# Editing a nanobody against a Mycoplasmopsis pulmonis acyl carrier protein homolog

The target, an acyl carrier protein homolog from Mycoplasmopsis pulmonis: MAIKEWIITQLSKLTKNKITEESLFSEIGIDSLDLVEHVSDLEQHFDIEISDEELLNIKKVNDIIVLIEQKSK

The starting nanobody, numbered sequentially along the chain: QVQLQESGGGLVQAGGSLRLSCAASGGTSNYLAIGWFRQAPGKEREFVAASILNSDSTYYADSVRGRFTISRDNAKNTVYLEMNSLKPEDTAVYYCAAGIMRSRRNPSDFDVHFWGQGTQVTVSS

Predicted complex (target, then binder):
């Protein structure tokens, strides 16, 4: 399963709203605590580390996808 | 840079109420949660309550649940703590705090990046 599709699948478990790469977390009902709690799962799954500064810059779904792709090279 | 200014502390009789305010400046892009900690003399600073930005979610320490209410006025970028049914055990310096809350099951797992200077609350018996 591609990184993008896996991430969208995991995030879809957190909301009933339709999710696309351009979805803003604020608009789809995924709050920052939901995201932070799932970051540990993402770090484990992709064997990466995400800093607090990187967390603060995540505003939309594509931000996570790009970040994971950059760190998984 | 984020700055936090508390107000509303004071002396109150047991069973009374106070409302604390925390005015935040410097923009909300530098933290994900804002709330309150307190420190009684001779004790460690402890979590009281938190509000998650861009959410209706609020969290409370067990010792204050049902008595304290956290709320926000987004237009003023201000967070409030309404404290009711106050007890002498609530006597402490109350600090506004902003940062990243890590767990809803353990809200005290809250990484504070910015602290206010504190406001004294004294509850007399």
């Amino acid at each position: 399963m591609a990184i993008k599709e896996w991430i969208i699948t995991q995030l879809s478990k957190l909301t009933k709203n339709k999710i696309t790469e351009e979805s803003l977390f604020s608009e789809i009902g995924i709050d920052s605590l939901d995201l932070v709690e799932h970051v540990s799962d993402l770090e484990q799954h992709f064997d990466i580390e995400i800093s607090d500064e990187e967390l603060l810059n995540i505003k939309k779904v594509n931000d996570i996808i790009v970040l994971i792709e950059q760190k998984s090279k | 840079q984020v700055q936090l200014q508390e107000s509303g502390g004071g002396l109150v009789q047991a069973g009374g109420s106070l409302r604390l305010s925390c005015a935040a400046s410097g923009g909300t892009s530098n933290y994900l949660a804002i709330g309150w900690f307190r420190q009684a003399p001779g004790k460690e600073r402890e979590f009281v309550a938190a509000s998650i930005l861009n959410s209706d979610s609020t969290y409370y320490a067990d010792s204050v649940r049902g008595r304290f209410t956290i709320s926000r006025d987004n237009a003023k970028n201000t967070v409030y703590l309404e404290m009711n049914s106050l007890k002498p055990e609530d006597t402490a310096v109350y600090y506004c705090a902003a940062g990243i809350m890590r767990s809803r099951r353990n809200p005290s797992d809250f990484d504070v990046h910015f602290w206010g200077q504190g406001t004294q609350v004294t509850v007399s018996s």

All structures here are generated by a model, and every effect on binding is predicted by scoring those interfaces, not measured.

## Contacts across the three CDR loops

Round 1 applies S29P+S55D+D111I to the starting design, the first baseline. Ser29 in CDR1 grazes target Leu56, Ser55 in CDR2 hydrogen-bonds to target Asp31, and Asp111 in CDR3 lies near the like charge of target Asp52. The variant ranks lower, and the model cannot place it reliably. An aspartate facing target Asp31 may be repelled, but the three effects cannot be separated.

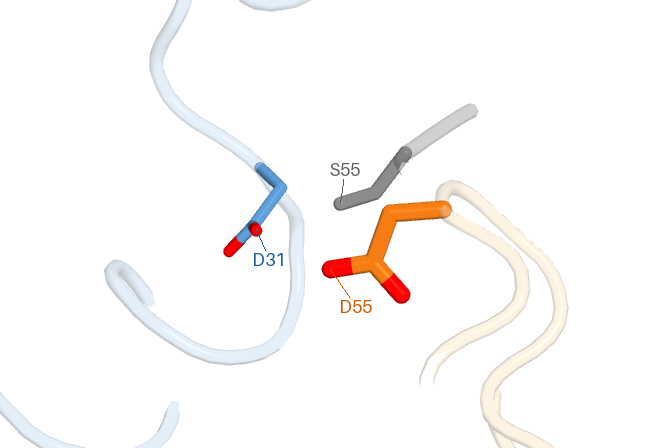
S55D is shown beside target Asp31, with the old side chain in gray, the new one in orange and target residues in blue. The close-ups each come from a single predicted structure, whose polar contacts are dashed; some don't hold up in repeat predictions, and the text doesn't count them.

Round 2 tries I100L in CDR3, where the isoleucine rests against target Val36 and Asp52. Computed binding goes down, with no dependable pose. Leucine is just as large and hydrophobic but branches one carbon farther from the backbone, so shape may matter here.

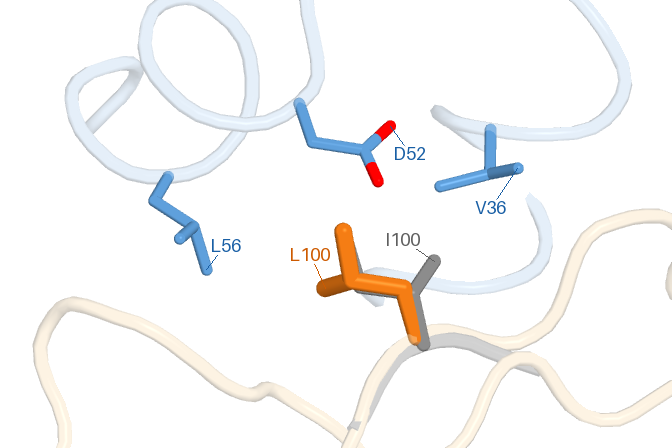
I100L is overlaid on the earlier design's pose, with target Val36, Asp52 and Leu56.

Round 3 makes the edit N54W in CDR2, replacing an asparagine that has no consistent contact with the target. The result is far inferior by the score. Its placement is uncertain, so the contacts offer no explanation; this baseline may simply not accommodate the large ring.

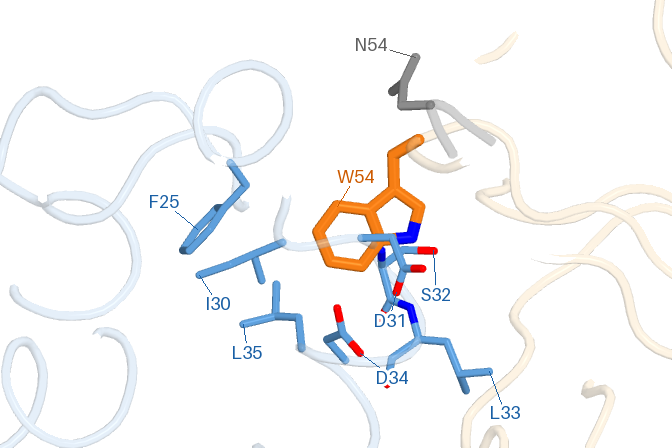
N54W is overlaid on the earlier design's pose, near target Phe25 and the stretch from Ile30 to Leu35.

In round 4, Y31F removes the hydroxyl from a CDR1 tyrosine that only brushes target Leu56. The edit is expected to reduce affinity sharply, and no trustworthy complex emerges. So faint a contact does not account for so large a drop.

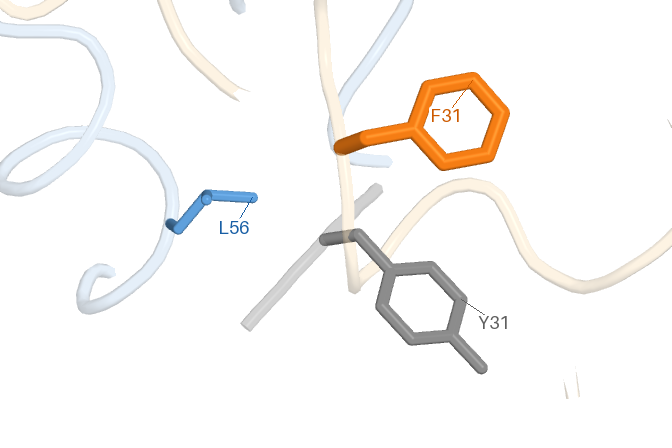
Y31F is shown with target Leu56.

Round 5 replaces the same tyrosine, and its light touch on target Leu56, through Y31V. This design ranks lower and also lacks a reliable pose. Losing the ring could change how CDR1 sits, though that is conjecture. The starting design remains the baseline.

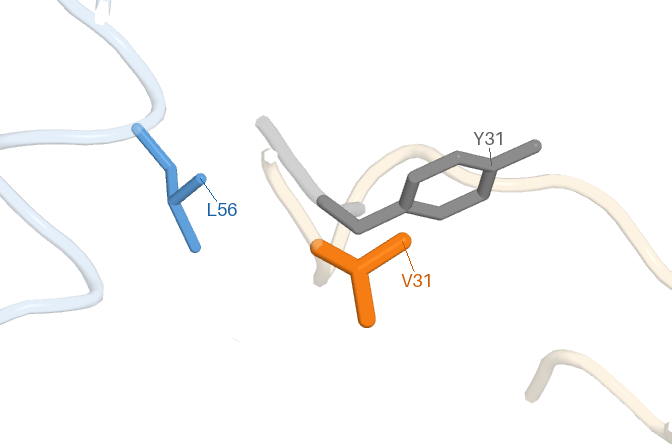
Y31V is shown with target Leu56.

## Around target Ser32 and Leu33

Round 6 introduces M101P in CDR3, where the methionine makes only glancing contact with target Leu33 and Val36. Computed binding goes up, and the variant becomes the baseline.

Pro101 sits against target Leu33. Elsewhere, binder Asn54 gains a hydrogen bond to target Ser32, and binder Arg104 gains a salt bridge to target Asp31. In exchange, binder Leu32 loses its backbone hydrogen bond to target Ser32, and binder Ser55 lets go of target Asp31. Proline restricts the backbone while offering a compact nonpolar ring, so it may hold CDR3 in a shape that suits the leucine opposite.

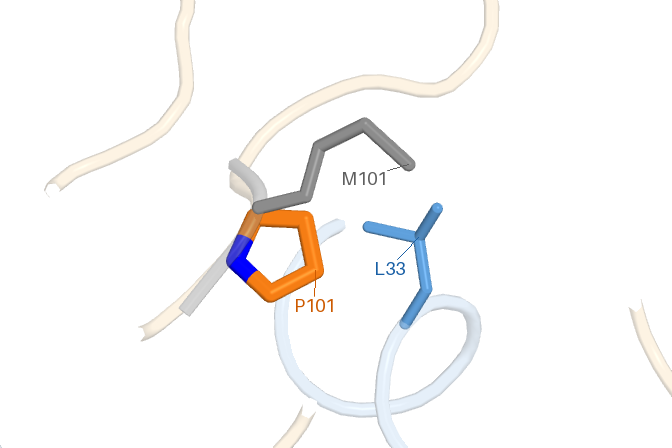
M101P is shown with target Leu33.

Round 7 combines S29G+N54W+D111S. In the baseline, Ser29 skims target Leu56, Asn54 hydrogen-bonds to target Ser32, and Asp111 still lies close to target Asp52. The combination is superior by the score, and all three edits are carried forward.

Trp54 spreads across target Phe25, Ser26, Asp31, Ser32 and Leu35, a patch of mixed polar and nonpolar character that suits a broad indole ring. Gly29 makes a backbone hydrogen bond to target Lys59, and Ser111 removes a negative charge from beside target Asp52. Binder Leu32 regains its backbone hydrogen bond to target Ser32, and the backbone of binder Leu53 now bonds to that serine too.

This round cannot divide the credit among its edits. Since N54W alone ranked far lower in round 3, the tryptophan probably depends on Pro101, on its two companion edits, or on some combination of them.

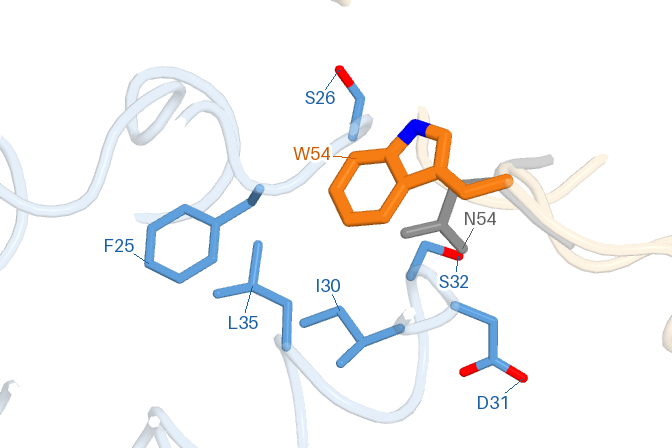
N54W is shown with the old binder overlaid on the new pose, among target Phe25, Ser26, Ile30, Asp31, Ser32 and Leu35.

Round 8 tests W54L, changing the ring that covers target Phe25, Ser26, Asp31, Ser32 and Leu35. The variant ranks far lower, and the model settles on no convincing arrangement. Hydrophobicity alone seems insufficient, perhaps because leucine cannot span the surface that the flat indole covers.

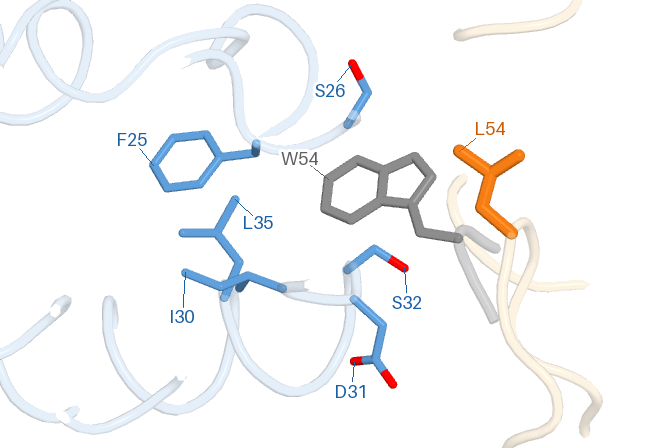
W54L is shown with target Phe25, Ser26, Ile30, Asp31, Ser32 and Leu35.

## Near target Asp52 and Leu56

Round 9 makes R102Y in CDR3, where the arginine forms a salt bridge with target Asp52. Computed binding falls steeply, and the pose becomes unreliable. Tyrosine can donate a hydrogen bond but has no positive charge, which is probably what this acidic partner favors.

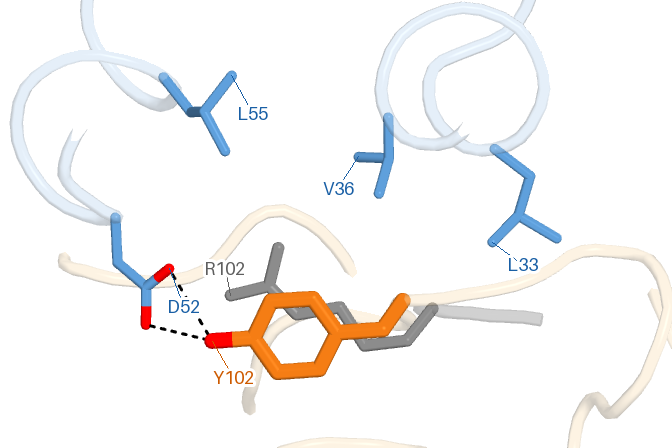
R102Y is shown with target Leu33, Val36, Asp52 and Leu55.

In round 10, N30M replaces a CDR1 asparagine that just reaches target Leu56. The ranking is essentially unchanged, and the edit is not kept. Methionine makes the same marginal contact, so its longer nonpolar chain apparently finds nothing more to cover.

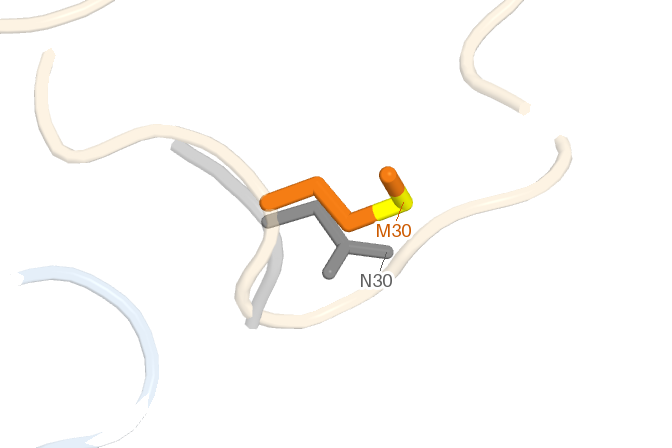
N30M is shown with no target residue close enough to draw.

Round 11 tries L32V in CDR1. The binder's leucine lies against target Ser32 and Leu56, and its backbone hydrogen-bonds to that serine. The edit is expected to reduce affinity greatly, and the complex cannot be modelled with confidence. Valine is shorter and branches next to the backbone, so it may fail to reach both residues or may disturb the hydrogen bond.

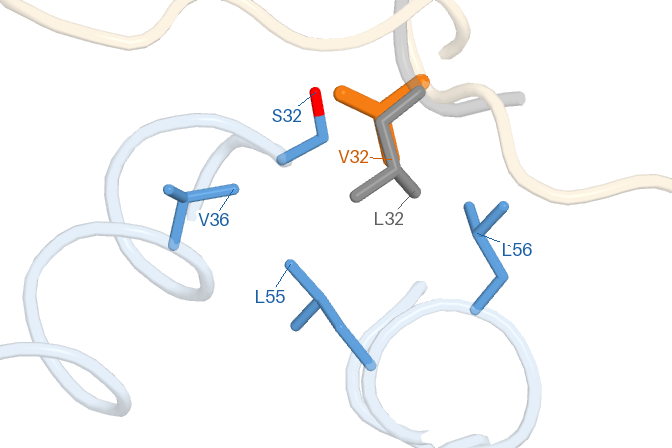
L32V is overlaid on the earlier design's pose, with target Ser32, Val36, Leu55 and Leu56.

Round 12 brings together L53I+F110I+S111R. Leu53 in CDR2 bonds to target Ser32 through its backbone. In CDR3, Phe110 has no lasting target contact and Ser111 grazes target Asp52. By the score, the variant is far inferior.

Ile53 keeps the backbone bonds, and Ile110 stays clear of the target. Arg111 forms a salt bridge with target Asp52, but binder Arg102 loses its own. Binder Ile100 also leaves target Val36, while binder Pro101 picks up that valine and binder Leu32 reaches target Leu55. The two arginines may compete for one carboxylate, although either isoleucine edit could also be responsible. A new salt bridge need not be a net gain.

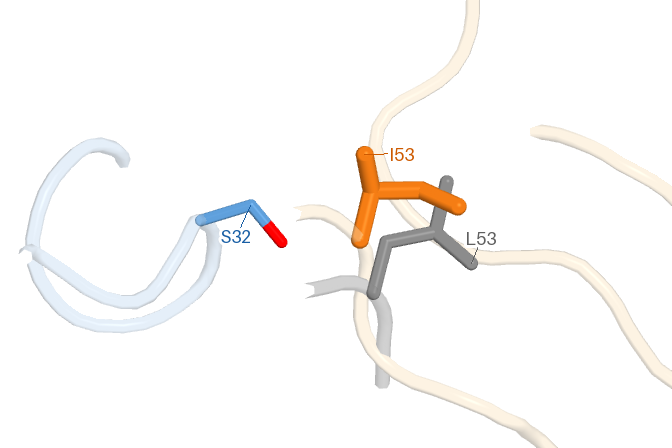
L53I is shown with target Ser32.

Round 13 returns to Y31F on the present baseline, where the tyrosine still only brushes target Leu56. Computed binding holds about level, and the edit is not adopted. Phenylalanine makes the same light contact, so the hydroxyl appears dispensable here. The contrast with round 4 suggests that an edit's effect depends on the rest of the design.

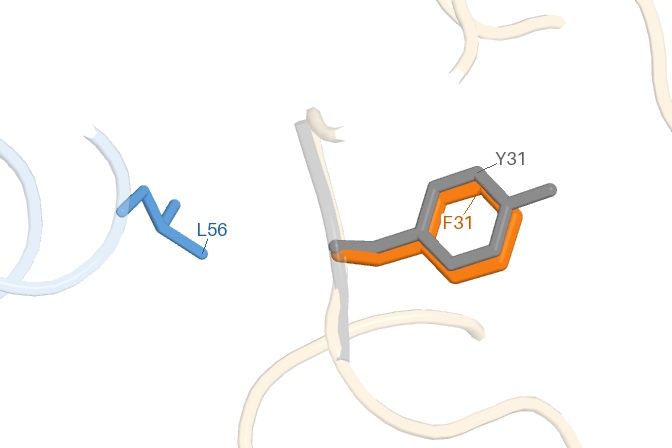
Y31F is shown beside target Leu56.

## CDR2 and CDR3 along the target's acidic and nonpolar patches

Round 14 applies N30Y+I52S+W54H. Asn30 lightly touches target Leu56, Ile52 in CDR2 rests on target Asp31, Ser32 and Leu33, and Trp54 covers its patch around target Phe25 and Leu35. The design ranks much lower and has no dependable pose. Both CDR2 edits put smaller, more polar side chains at close contacts, which is a plausible cause, but no edit is isolated.

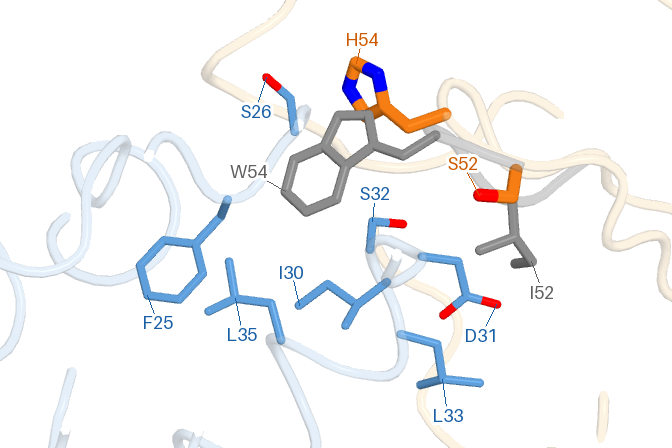
W54H and I52S are overlaid on the earlier design's pose, with target Phe25, Ser26, Ile30, Asp31, Ser32, Leu33 and Leu35.

In round 15, S103Y enlarges a CDR3 serine that sits at the edge of target Leu33. Computed binding drops a long way. The tyrosine finds no stable contact, and the neighboring binder Arg104 loses its salt bridges to target Asp31 and Asp34 along with its hold on target Leu33. Binder Ser111 gains a hydrogen bond to target Asp52, evidently too little to compensate. The bulky ring probably reshapes the loop and displaces the arginine.

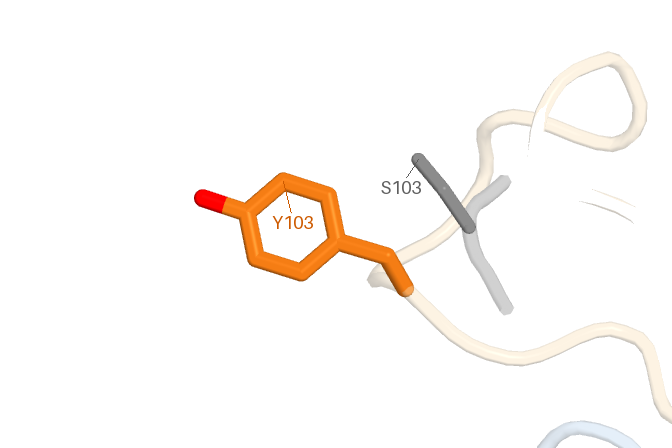
S103Y is shown with the old binder overlaid on the new pose and no target residue near enough to draw.

Round 16 tests R102S, again changing the arginine that pairs with target Asp52. The variant is far inferior by the score, and its position on the target is uncertain. A small neutral residue now fares poorly just as a large one did in round 9, which points to the lost positive charge as the likely common cause.

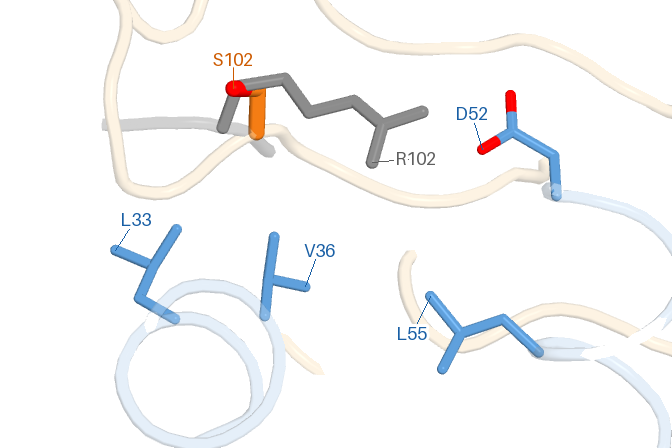
R102S is shown with target Leu33, Val36, Asp52 and Leu55.

Round 17 makes Y59L in CDR2, where the tyrosine leans on target Leu33. The edit is expected to enhance affinity, and this design becomes the baseline. Leu59 only grazes target Leu33, and binder Arg104 loses its salt bridge to target Glu37. These losses do not explain the gain. A smaller side chain might let nearby residues settle more comfortably, but that is speculation.

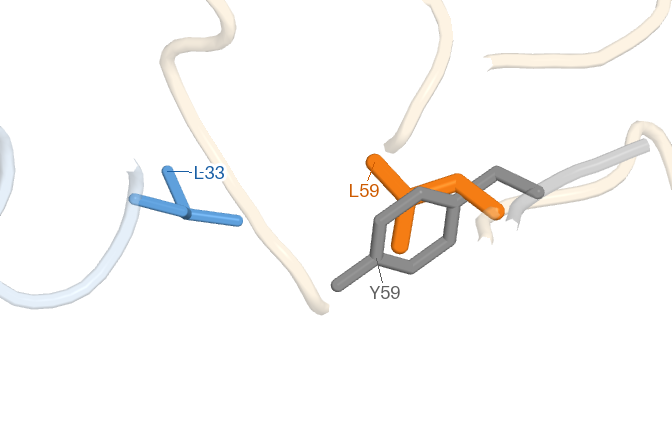
Y59L is shown with target Leu33.

Round 18 tries W54G, removing the side chain that lies over target Phe25, Ser26, Asp31, Ser32 and Leu35. Computed binding goes down sharply. Glycine makes no consistent contact, binder Ile52 loses its contacts with target Ser32 and Leu33, and binder Leu32 loses its backbone hydrogen bond to target Ser32. The one gain is binder Leu59 settling against target Leu33. The tryptophan therefore seems to support the surrounding contacts as well as making its own.

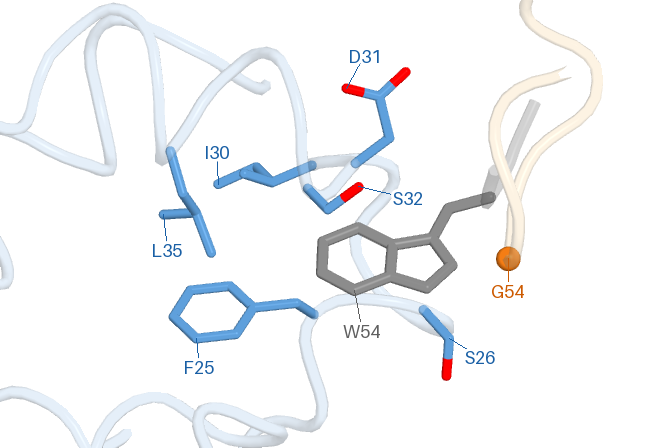
W54G is shown with target Phe25, Ser26, Ile30, Asp31, Ser32 and Leu35.

Round 19 combines G29P+R102Y+S111D. Gly29 now only skims target Leu56 and Lys59, Arg102 forms its salt bridge with target Asp52, and Ser111 brushes the same aspartate. The variant ranks far lower, without a reliable pose. R102Y alone caused a large drop in round 9 and may be enough here. Asp111 could add repulsion and Pro29 could constrain CDR1, but their shares are unknown.

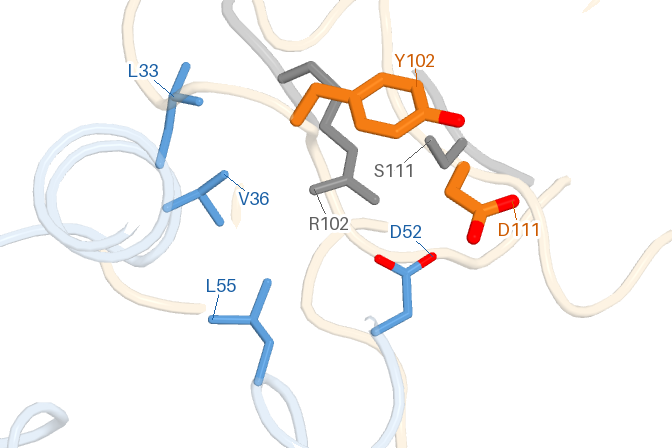
R102Y and S111D are overlaid on the earlier design's pose, with target Leu33, Val36, Asp52 and Leu55.

## What this target wants from a binder

The best design is the baseline from round 17, carrying S29G+N54W+Y59L+M101P+D111S. It ranks far higher than the starting nanobody, and its interface is predicted with confidence.

Its sequence: QVQLQESGGGLVQAGGSLRLSCAASGGTGNYLAIGWFRQAPGKEREFVAASILWSDSTLYADSVRGRFTISRDNAKNTVYLEMNSLKPEDTAVYYCAAGIPRSRRNPSDFSVHFWGQGTQVTVSS

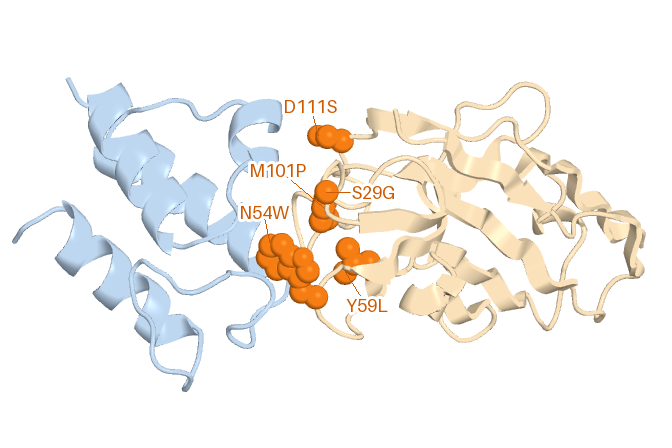
The whole final complex is shown with the target in pale blue, the binder in pale orange and the side chains that differ from the start as orange spheres.

The predictions favor a binder that surrounds target Ser32 and Leu33 with well-fitted side chains. In this setting, binder position 54 calls for tryptophan, whose broad ring reaches target Phe25 and Leu35; leucine and glycine both rank far lower. Binder Leu32 and Leu53 hold target Ser32 through backbone hydrogen bonds, while binder Ile52 and Pro101 cover target Leu33. Binder Ile100 lies against target Val36, Asp52, Leu55 and Leu56. Shape appears to matter, since even L32V and I100L lower computed binding.

The target's aspartates favor positive or hydrogen-bonding partners. Binder Arg102 pairs with target Asp52, which binder His113 also hydrogen-bonds. Binder Arg104 bridges target Asp31 and Asp34, and binder Ser57 adds a hydrogen bond to target Asp31. Leucine is preferred to tyrosine at binder position 59 for unclear reasons, while positions 30 and 31 tolerate methionine and phenylalanine once the round 7 edits are in place.

The predictions argue against shrinking binder Trp54 or Leu32, neutralizing Arg102, or placing a bulky ring at position 103. With less certainty, because the evidence comes from combined edits, they also disfavor acidic side chains facing target Asp31 or Asp52, and a second arginine competing for target Asp52.